Engineer: The target is an acylphosphatase from Bacteroidota: METISIIVSGLVQGVYYRQSTKEKALELGISGMVKNLPDGNVHIRATGTADQLEQLVQWCKQGPPHAKVKEVKVENEDMQVFMGFAILRN

The starting antibody Fv is: VH: EVQLVQSGAEVKKPGASVKVSCKASGYTLTDYEIHWVRQAPGQGLEWIGGIDLEDGDKKYRRKFQGRVTMTADTSTSTVYMELSSLRSEDTAVYYCTRLDNSGYVEYIIYWGQGTLVTVSS VL: DVQVTQSPSSLSASVGDRVTITCRSSQSRGDLLAPITPSWYLHKPGKAPQLLIYGDSTRASGVPDRFSGSGSGTDFTLTISSLQPEDFATYYCLQVLYLPRTFGQGTKVEIK

The two are predicted to dock like this:
């Protein structure tokens, strides 16, 4: 189990990205959170196995049908436990 | 005090459109999603769709796709649901609702008072 | 789509009776059951639905303690430990974890 931070850039807000991420994460067995950033990016923090997280990162490159993903940046973080997968708001 | 106050009852002909308003007060509109639920006579509750006021995300139940539009006017704290090409089956009480959460659990606690839309010839 | 199925569809009971209503979720026809925590609502004609229970067993503010929720996996139960005259209503479970959000068919509770 490990935790990663994912920053998704492009046309990714207002296209159902957060809800779609939550559904994908739950299907994969991933816990964490997703939020919109003020700069127009989407930020995901996710805890899972390496295989689960790799599948999530690959999905993030495509996103939901109306998203236009420019870049997916991934960084490792210290292990964090989440009780589920949440959409956070500013 | 959180309140959702809806527009009054409407009577429409088949083929027309209806636009129901939902004025929100007592909270910051952009912090929550607003979802619409209806109940036709003798039927259960049915989710229609929702709008996320932070960024304008919208999702409609498939059966309403193409006939429903959800919009908001943040300057008046009002959310709208417009349903077009009305049929008699669209006769129902329409509710606006606020989607709340507690950590990772989502639920609905605040409901508008309901708006009866009657579609008859 | 994730369906939630209630049983029974209706029941008649006397004041003071213990009433149990069940809600079972399904996957949207996939291989795995959806991990949901449905919420429970009371609905009377001419009024908006009222939240009773969310998060499996958490009672909403102001809801009497005769209402309780329990369950695990795909099977969830609303219990009214001692039915009161004001509990005559239709009860719904709702899942909001997946889209579309889906209500159960409803359970009409009639007071004898």
């Amino acid at each position: 189990m490990e935790t990663i931070s994912i920053i998704v850039s492009g046309l990714v807000q207002g296209v159902y990205y957060r809800q779609s991420t939550k559904e994908k994460a739950l299907e994969l067995g991933i816990s964490g959170m997703v939020k919109n950033l003020p700069d127009g990016n989407v930020h995901i923090r996710a805890t899972g196995t390496a295989d689960q997280l790799e599948q999530l990162v690959q999905w993030c490159k495509q996103g939901p049908p109306h998203a236009k993903v420019k870049e997916v940046k991934v960084e490792n973080e210290d292990m964090q436990v989440f009780m589920g997968f949440a959409i956070l708001r500013n | 005090e959180v309140q959702l106050v809806q527009s009054g009852a409407e009577v429409k002909k088949p083929g027309a459109s209806v636009k129901v308003s939902c004025k929100a007060s007592g909270y910051t509109l952009t912090d929550y999603e607003i979802h619409w639920v209806r109940q036709a006579p003798g039927q259960g509750l049915e989710w229609i769709g929702g709008i996320d006021l932070e960024d304008g995300d919208k999702k409609y139940r498939r059966k309403f796709q193409g006939r429903v539009t959800m919009t908001a006017d943040t300057s008046t704290s009002t959310v709208y649901m417009e349903l077009s090409s009305l049929r008699s089956e669209d006769t129902a009480v329409y509710y606006c609702t606020r989607l709340d959460n507690s950590g990772y659990v989502e639920y609905i606690i605040y409901w508008g008072q309901g708006t009866l839309v009657t579609v008859s010839s | 789509d994730v369906q939630v199925t209630q049983s029974p569809s209706s029941l008649s009971a006397s004041v003071g009776d213990r009433v149990t209503i069940t809600c079972r979720s399904s996957q949207s026809r996939g291989d795995l059951l959806a991990p949901i925590t449905p919420s429970w609502y009371l609905h009377k004609p001419g009024k908006a639905p009222q939240l009773l229970i969310y998060g499996d067993s958490t009672r909403a503010s102001g809801v009497p303690d005769r209402f309780s929720g329990s369950g695990s996996g795909t099977d969830f139960t609303l219990t009214i430990s001692s039915l009161q005259p004001e509990d005559f209503a239709t009860y719904y479970c709702l899942q909001v974890l997946y889209l579309p959000r889906t209500f159960g068919q409803g359970t009409k509770v009639e007071i004898k």

Analyst: Every structure and change in binding described here is predicted, not measured.

Engineer: I number each chain sequentially, marking the antibody's heavy and light chains H: and L: and leaving target residues unprefixed. What does L:Y98R in CDR-L3 do?

Analyst: Predicted binding is about the same, so the starting design remains the baseline. L:Tyr98 only grazes Glu23 and Leu26, and arginine is just as loosely engaged with Leu26 and Glu27, forming no salt bridge. Elsewhere, L:Leu33 comes to rest against Gly29.

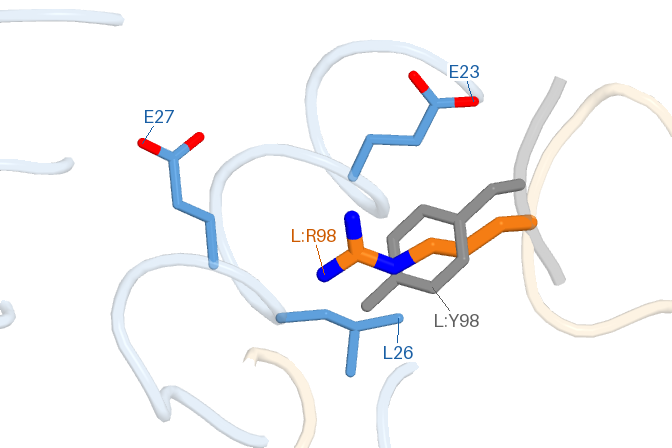
L:Y98R is shown with the old side chain in gray, the new one in orange, and target Glu23, Leu26 and Glu27 in blue. Here and below, any dashes link polar atoms that lie close in one sampled model; the description keeps to bonds found in a majority of the models.

Engineer: What about H:K58T+L:D31G?

Analyst: There is no real change in predicted binding. In CDR-H2, lysine and threonine alike merely brush Tyr16, while neither L:Asp31 nor glycine in CDR-L1 holds a lasting contact.

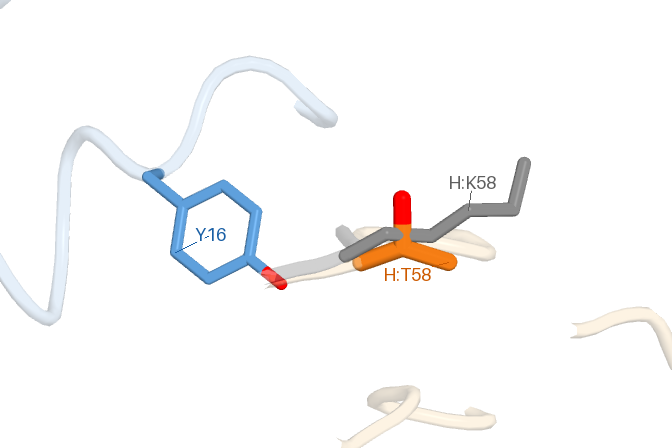
H:K58T is shown beside target Tyr16.

Engineer: How does H:Y104Q in CDR-H3 fare?

Analyst: Predicted binding is weaker. H:Tyr104 lies along Met83, Gly84, Phe85 and Ala86. Glutamine adds a hydrogen bond to the Met83 backbone and keeps most of that packing, but loses Phe85. This stretch seems to suit a broad ring better than a slim polar side chain.

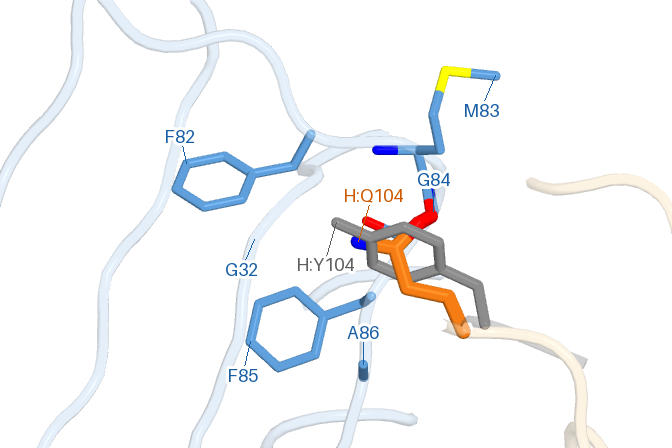
H:Y104Q is shown with target Gly32 and Phe82 through Ala86.

Engineer: And H:D55K in CDR-H2?

Analyst: It makes predicted binding far weaker. H:Asp55 forms a salt bridge with Arg18, sits against Gly14, and hydrogen-bonds to Asn36 and the Gly14 backbone. The mutant cannot be placed reliably, but a positive lysine would probably repel Arg18 and disrupt that network.

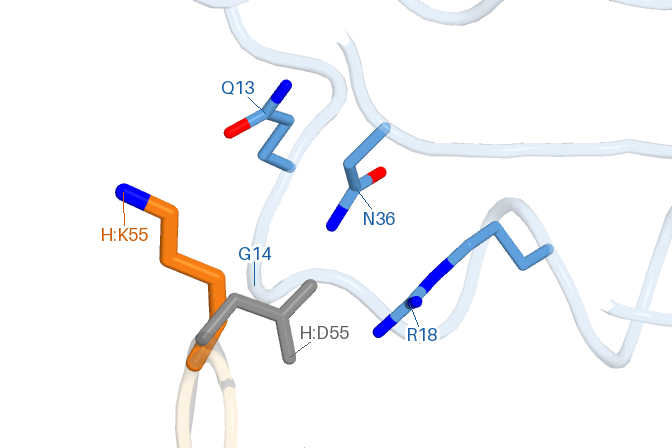
H:D55K is shown with target Gln13, Gly14, Arg18 and Asn36.

Engineer: What happens with L:L99H in CDR-L3?

Analyst: Predicted binding holds about level. Histidine keeps the hydrogen bond from its own backbone to Glu23 but gives up leucine's packing against Tyr16 and Gln19. Meanwhile H:Asp57 gains a salt bridge with Arg18, which may offset the loss.

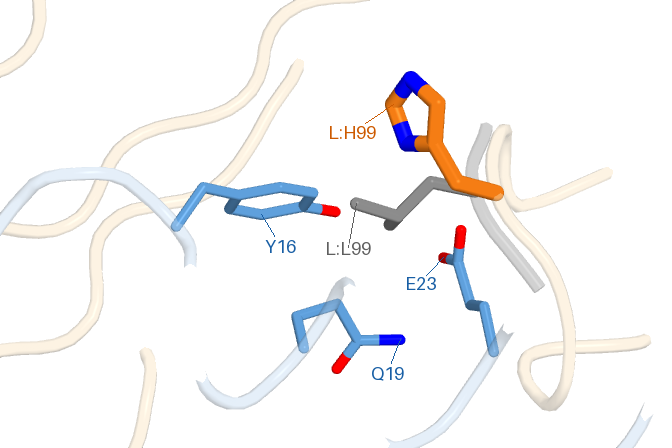
L:L99H is shown with target Tyr16, Gln19 and Glu23.

Engineer: The next step is H:Y104D+H:E106L, both in CDR-H3. What follows?

Analyst: Far weaker predicted binding, with no trustworthy model of the complex. The pair removes both the ring that covers Met83 through Ala86 and the salt bridge from H:Glu106 to Lys22. Either loss could matter, and this step cannot separate them.

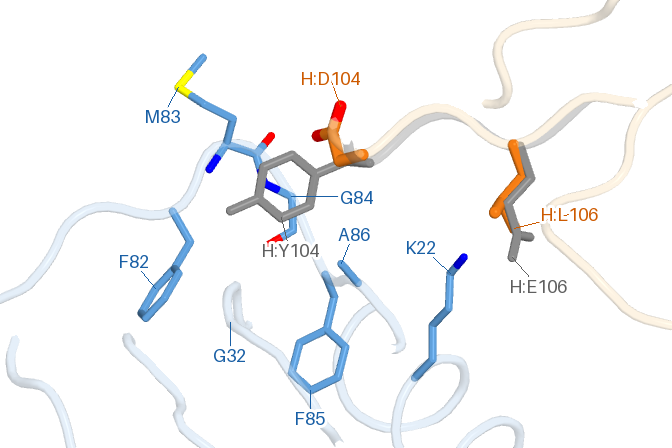
H:Y104D+H:E106L is overlaid on the earlier design's pose, near target Lys22 and Phe82 through Ala86.

Engineer: What about H:D52E+H:Y104W?

Analyst: Predicted binding weakens, and the new contacts are uncertain. In the baseline, H:Asp52 of CDR-H2 pairs with both Arg18 and Arg89, and H:Tyr104 covers Met83 through Ala86. The mutations preserve charge and aromatic character but enlarge both side chains, so one or both may fit less well.

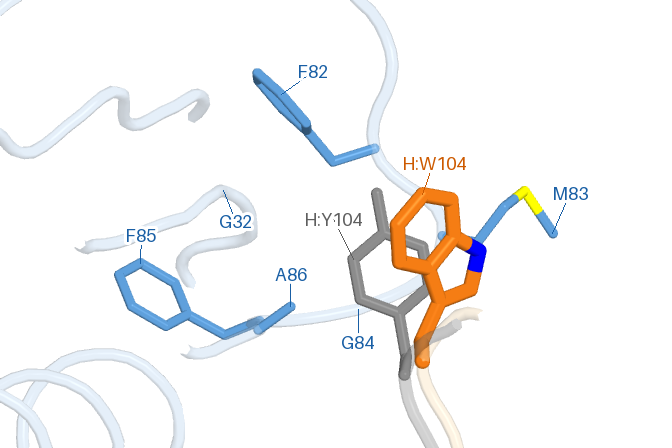
H:Y104W is overlaid on the earlier design's pose, near target Gly32 and Phe82 through Ala86.

Engineer: And H:E106W+L:L99Y?

Analyst: Binding is predicted to be much weaker, so the baseline is still the starting design. Tryptophan cannot replace the salt bridge to Lys22, and tyrosine adds bulk where L:Leu99 meets Tyr16 and Gln19. Lost charge pairing and crowding are both plausible, but no dependable pose emerges to confirm either.

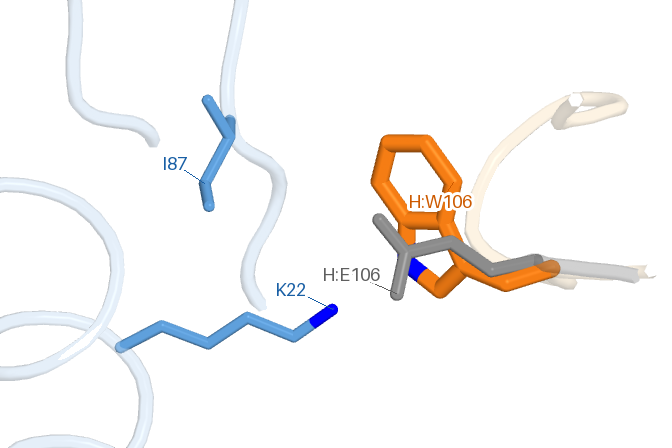
H:E106W is overlaid on the earlier design's pose, near target Lys22 and Ile87.

Engineer: What does L:L33Q+L:L99T do?

Analyst: Predicted binding is far stronger, and this becomes the baseline. In CDR-L1, L:Leu33 has no stable contact, whereas glutamine rests against Glu27. L:Thr99 gives up packing with Gln19, keeps it with Tyr16, and retains its backbone bond to Glu23 while adding hydrogen bonds to Tyr16 and Glu23. L:Tyr98 also settles against Glu23, and H:Asp57 gains a salt bridge with Arg18.

A small side chain with a hydroxyl plausibly suits those polar neighbours, but the mutations arrive together, so neither gets sole credit.

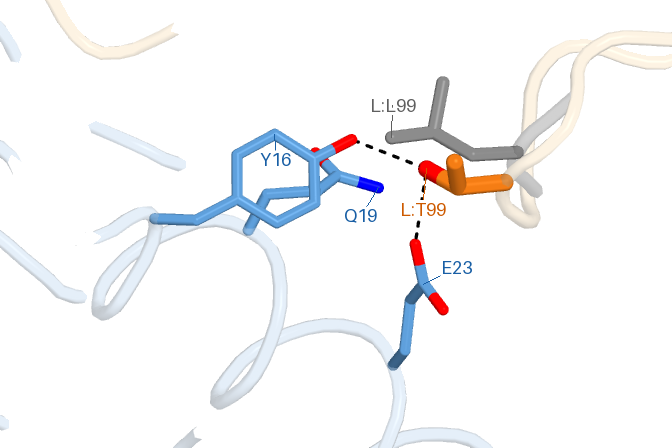
L:L99T is shown with target Tyr16, Gln19 and Glu23.

Engineer: How does H:D57G in CDR-H2 fare?

Analyst: It strengthens predicted binding and joins the baseline. H:Asp57 hydrogen-bonds to the backbone of Gly14, Val15 and Tyr16, packs against that loop and pairs with Arg18. Glycine only skims the loop, while H:Glu54 regains a salt bridge with Arg89 seen in the starting design. The contacts alone do not explain the gain. Perhaps glycine lets CDR-H2 relax, or eases repulsion among its closely spaced acids.

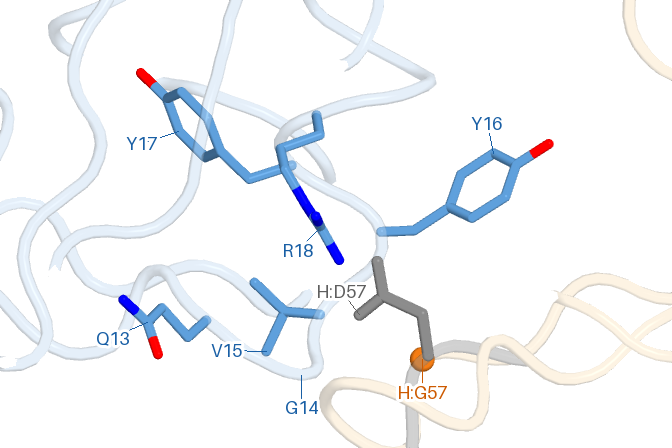
H:D57G is shown with target Gln13 through Arg18.

Engineer: What comes of H:K59V+L:Q33M?

Analyst: Predicted binding is essentially unchanged, and neither mutation is kept. Valine leans on Tyr16 as H:Lys59 does, suggesting that this CDR-H2 contact needs no charge. L:Gln33 has no persistent contact in this baseline, and methionine finds none either.

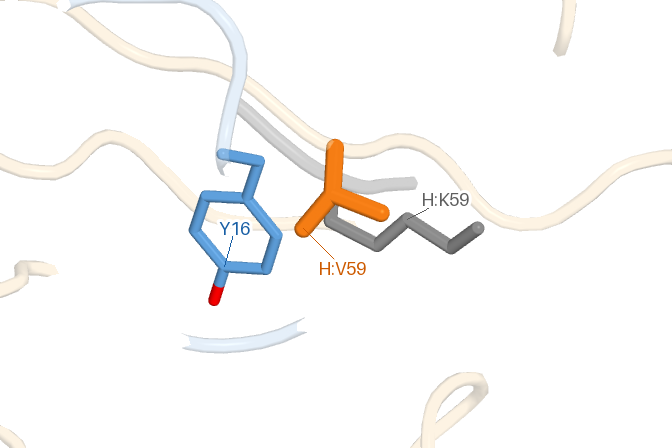
H:K59V is shown beside target Tyr16.

Engineer: And H:D55N+L:T99N?

Analyst: Predicted binding becomes far weaker, and the antibody shifts on the target. H:Asn55 touches Gly14 and Tyr16 but lacks the aspartate's salt bridge to Arg18 and hydrogen bonds to Gly14 and Asn36. L:Asn99 loses threonine's hold on Tyr16 and Glu23.

Elsewhere, H:Asp52 loses its bridge to Arg18, H:Glu54 its packing with Arg89, and H:Tyr104 its packing with Met83. New contacts from H:Glu33 to Arg89, H:Glu54 to Asn36 and H:Lys59 to Glu23 apparently do not compensate. A need for negative charge at H:55 would fit H:D55K too, though the light-chain mutation may contribute here.

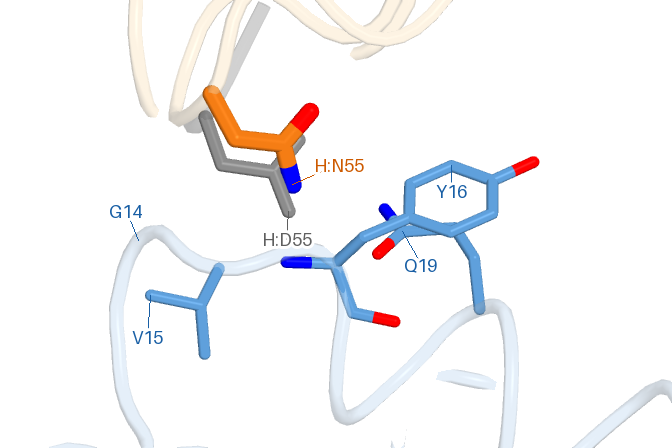
H:D55N is shown with the old binder overlaid on the new pose, near target Gly14, Val15, Tyr16 and Gln19.

Engineer: What about L:D31G+L:L97I?

Analyst: The pair leaves predicted binding much as it is, and the baseline stands. L:31 again makes no regular contact. In CDR-L3, L:Leu97 hydrogen-bonds to Gln19 through its own backbone, and isoleucine does the same, which may explain the tolerance.

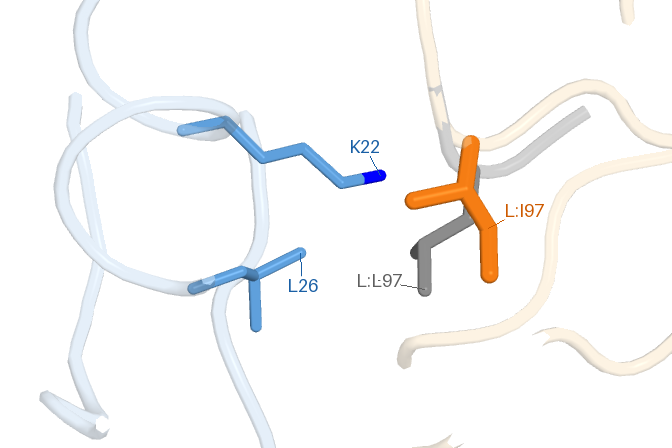
L:L97I is shown with target Lys22 and Leu26.

Engineer: What does H:D52L do?

Analyst: Predicted binding is much weaker. Leucine is close to aspartate in size but cannot form its salt bridges with Arg18 and Arg89. The mutant's placement is unresolved, but losing the charge between those arginines is a likely cause.

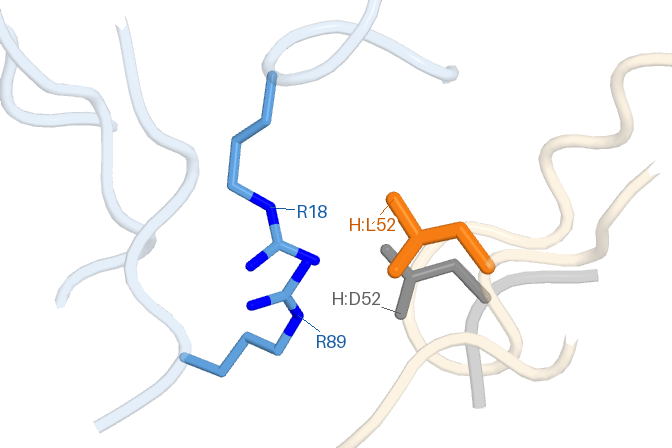
H:D52L is shown with target Arg18 and Arg89.

Engineer: And H:K58N?

Analyst: Weaker binding is predicted, so the mutation is dropped. Lysine and asparagine both make only glancing contact with Tyr16, which leaves the result unexplained.

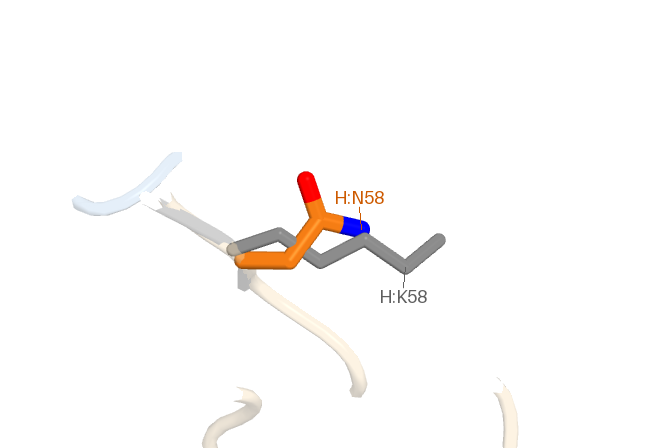
H:K58N is shown with no target residue close enough to draw.

Engineer: Which design is best overall?

Analyst: The one carrying H:D57G+L:L33Q+L:L99T, with far stronger predicted binding than the start and a confidently modelled interface: VH: EVQLVQSGAEVKKPGASVKVSCKASGYTLTDYEIHWVRQAPGQGLEWIGGIDLEDGGKKYRRKFQGRVTMTADTSTSTVYMELSSLRSEDTAVYYCTRLDNSGYVEYIIYWGQGTLVTVSS VL: DVQVTQSPSSLSASVGDRVTITCRSSQSRGDLQAPITPSWYLHKPGKAPQLLIYGDSTRASGVPDRFSGSGSGTDFTLTISSLQPEDFATYYCLQVLYTPRTFGQGTKVEIK

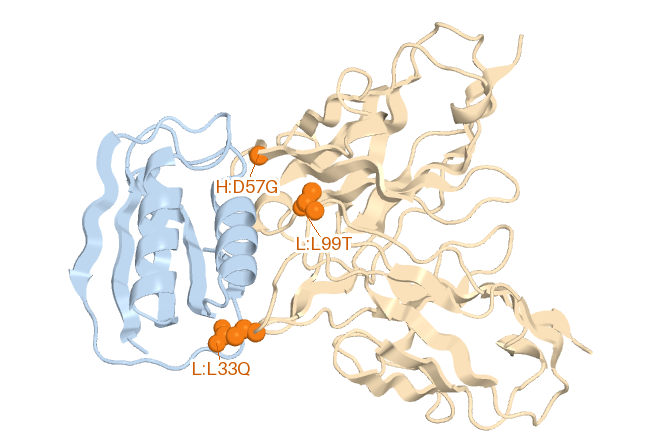
The whole final complex is shown with the target in pale blue, the binder in pale orange, and side chains that differ from the start as orange spheres.

Engineer: What does this target want from a binder?

Analyst: The predictions favor acids facing its basic residues: H:Asp52 and H:Glu54 at Arg18 and Arg89, H:Asp55 at Arg18, H:Glu33 at Arg89, and H:Glu106 at Lys22. Single mutations support H:Asp52 and H:Asp55 most directly, whereas H:Glu106 changes only in pairs and the other acids are untested. They also favor tyrosine at H:104, lying along Met83 through Ala86.

On the light chain, they favor L:Thr99, small and able to hydrogen-bond to Glu23, introduced together with L:Gln33. Around it, L:Tyr98 meets Glu23 and Leu26, L:Ala34 meets Leu26, L:Arg29 pairs with Glu27, and the L:Leu97 backbone bonds to Gln19. At H:57, glycine is preferred to aspartate despite touching less of the target.

For predicted binding, avoid removing or reversing the charge at H:52 and H:55 or giving up the ring at H:104, and be wary of bulkier or nonpolar replacements for the key acids.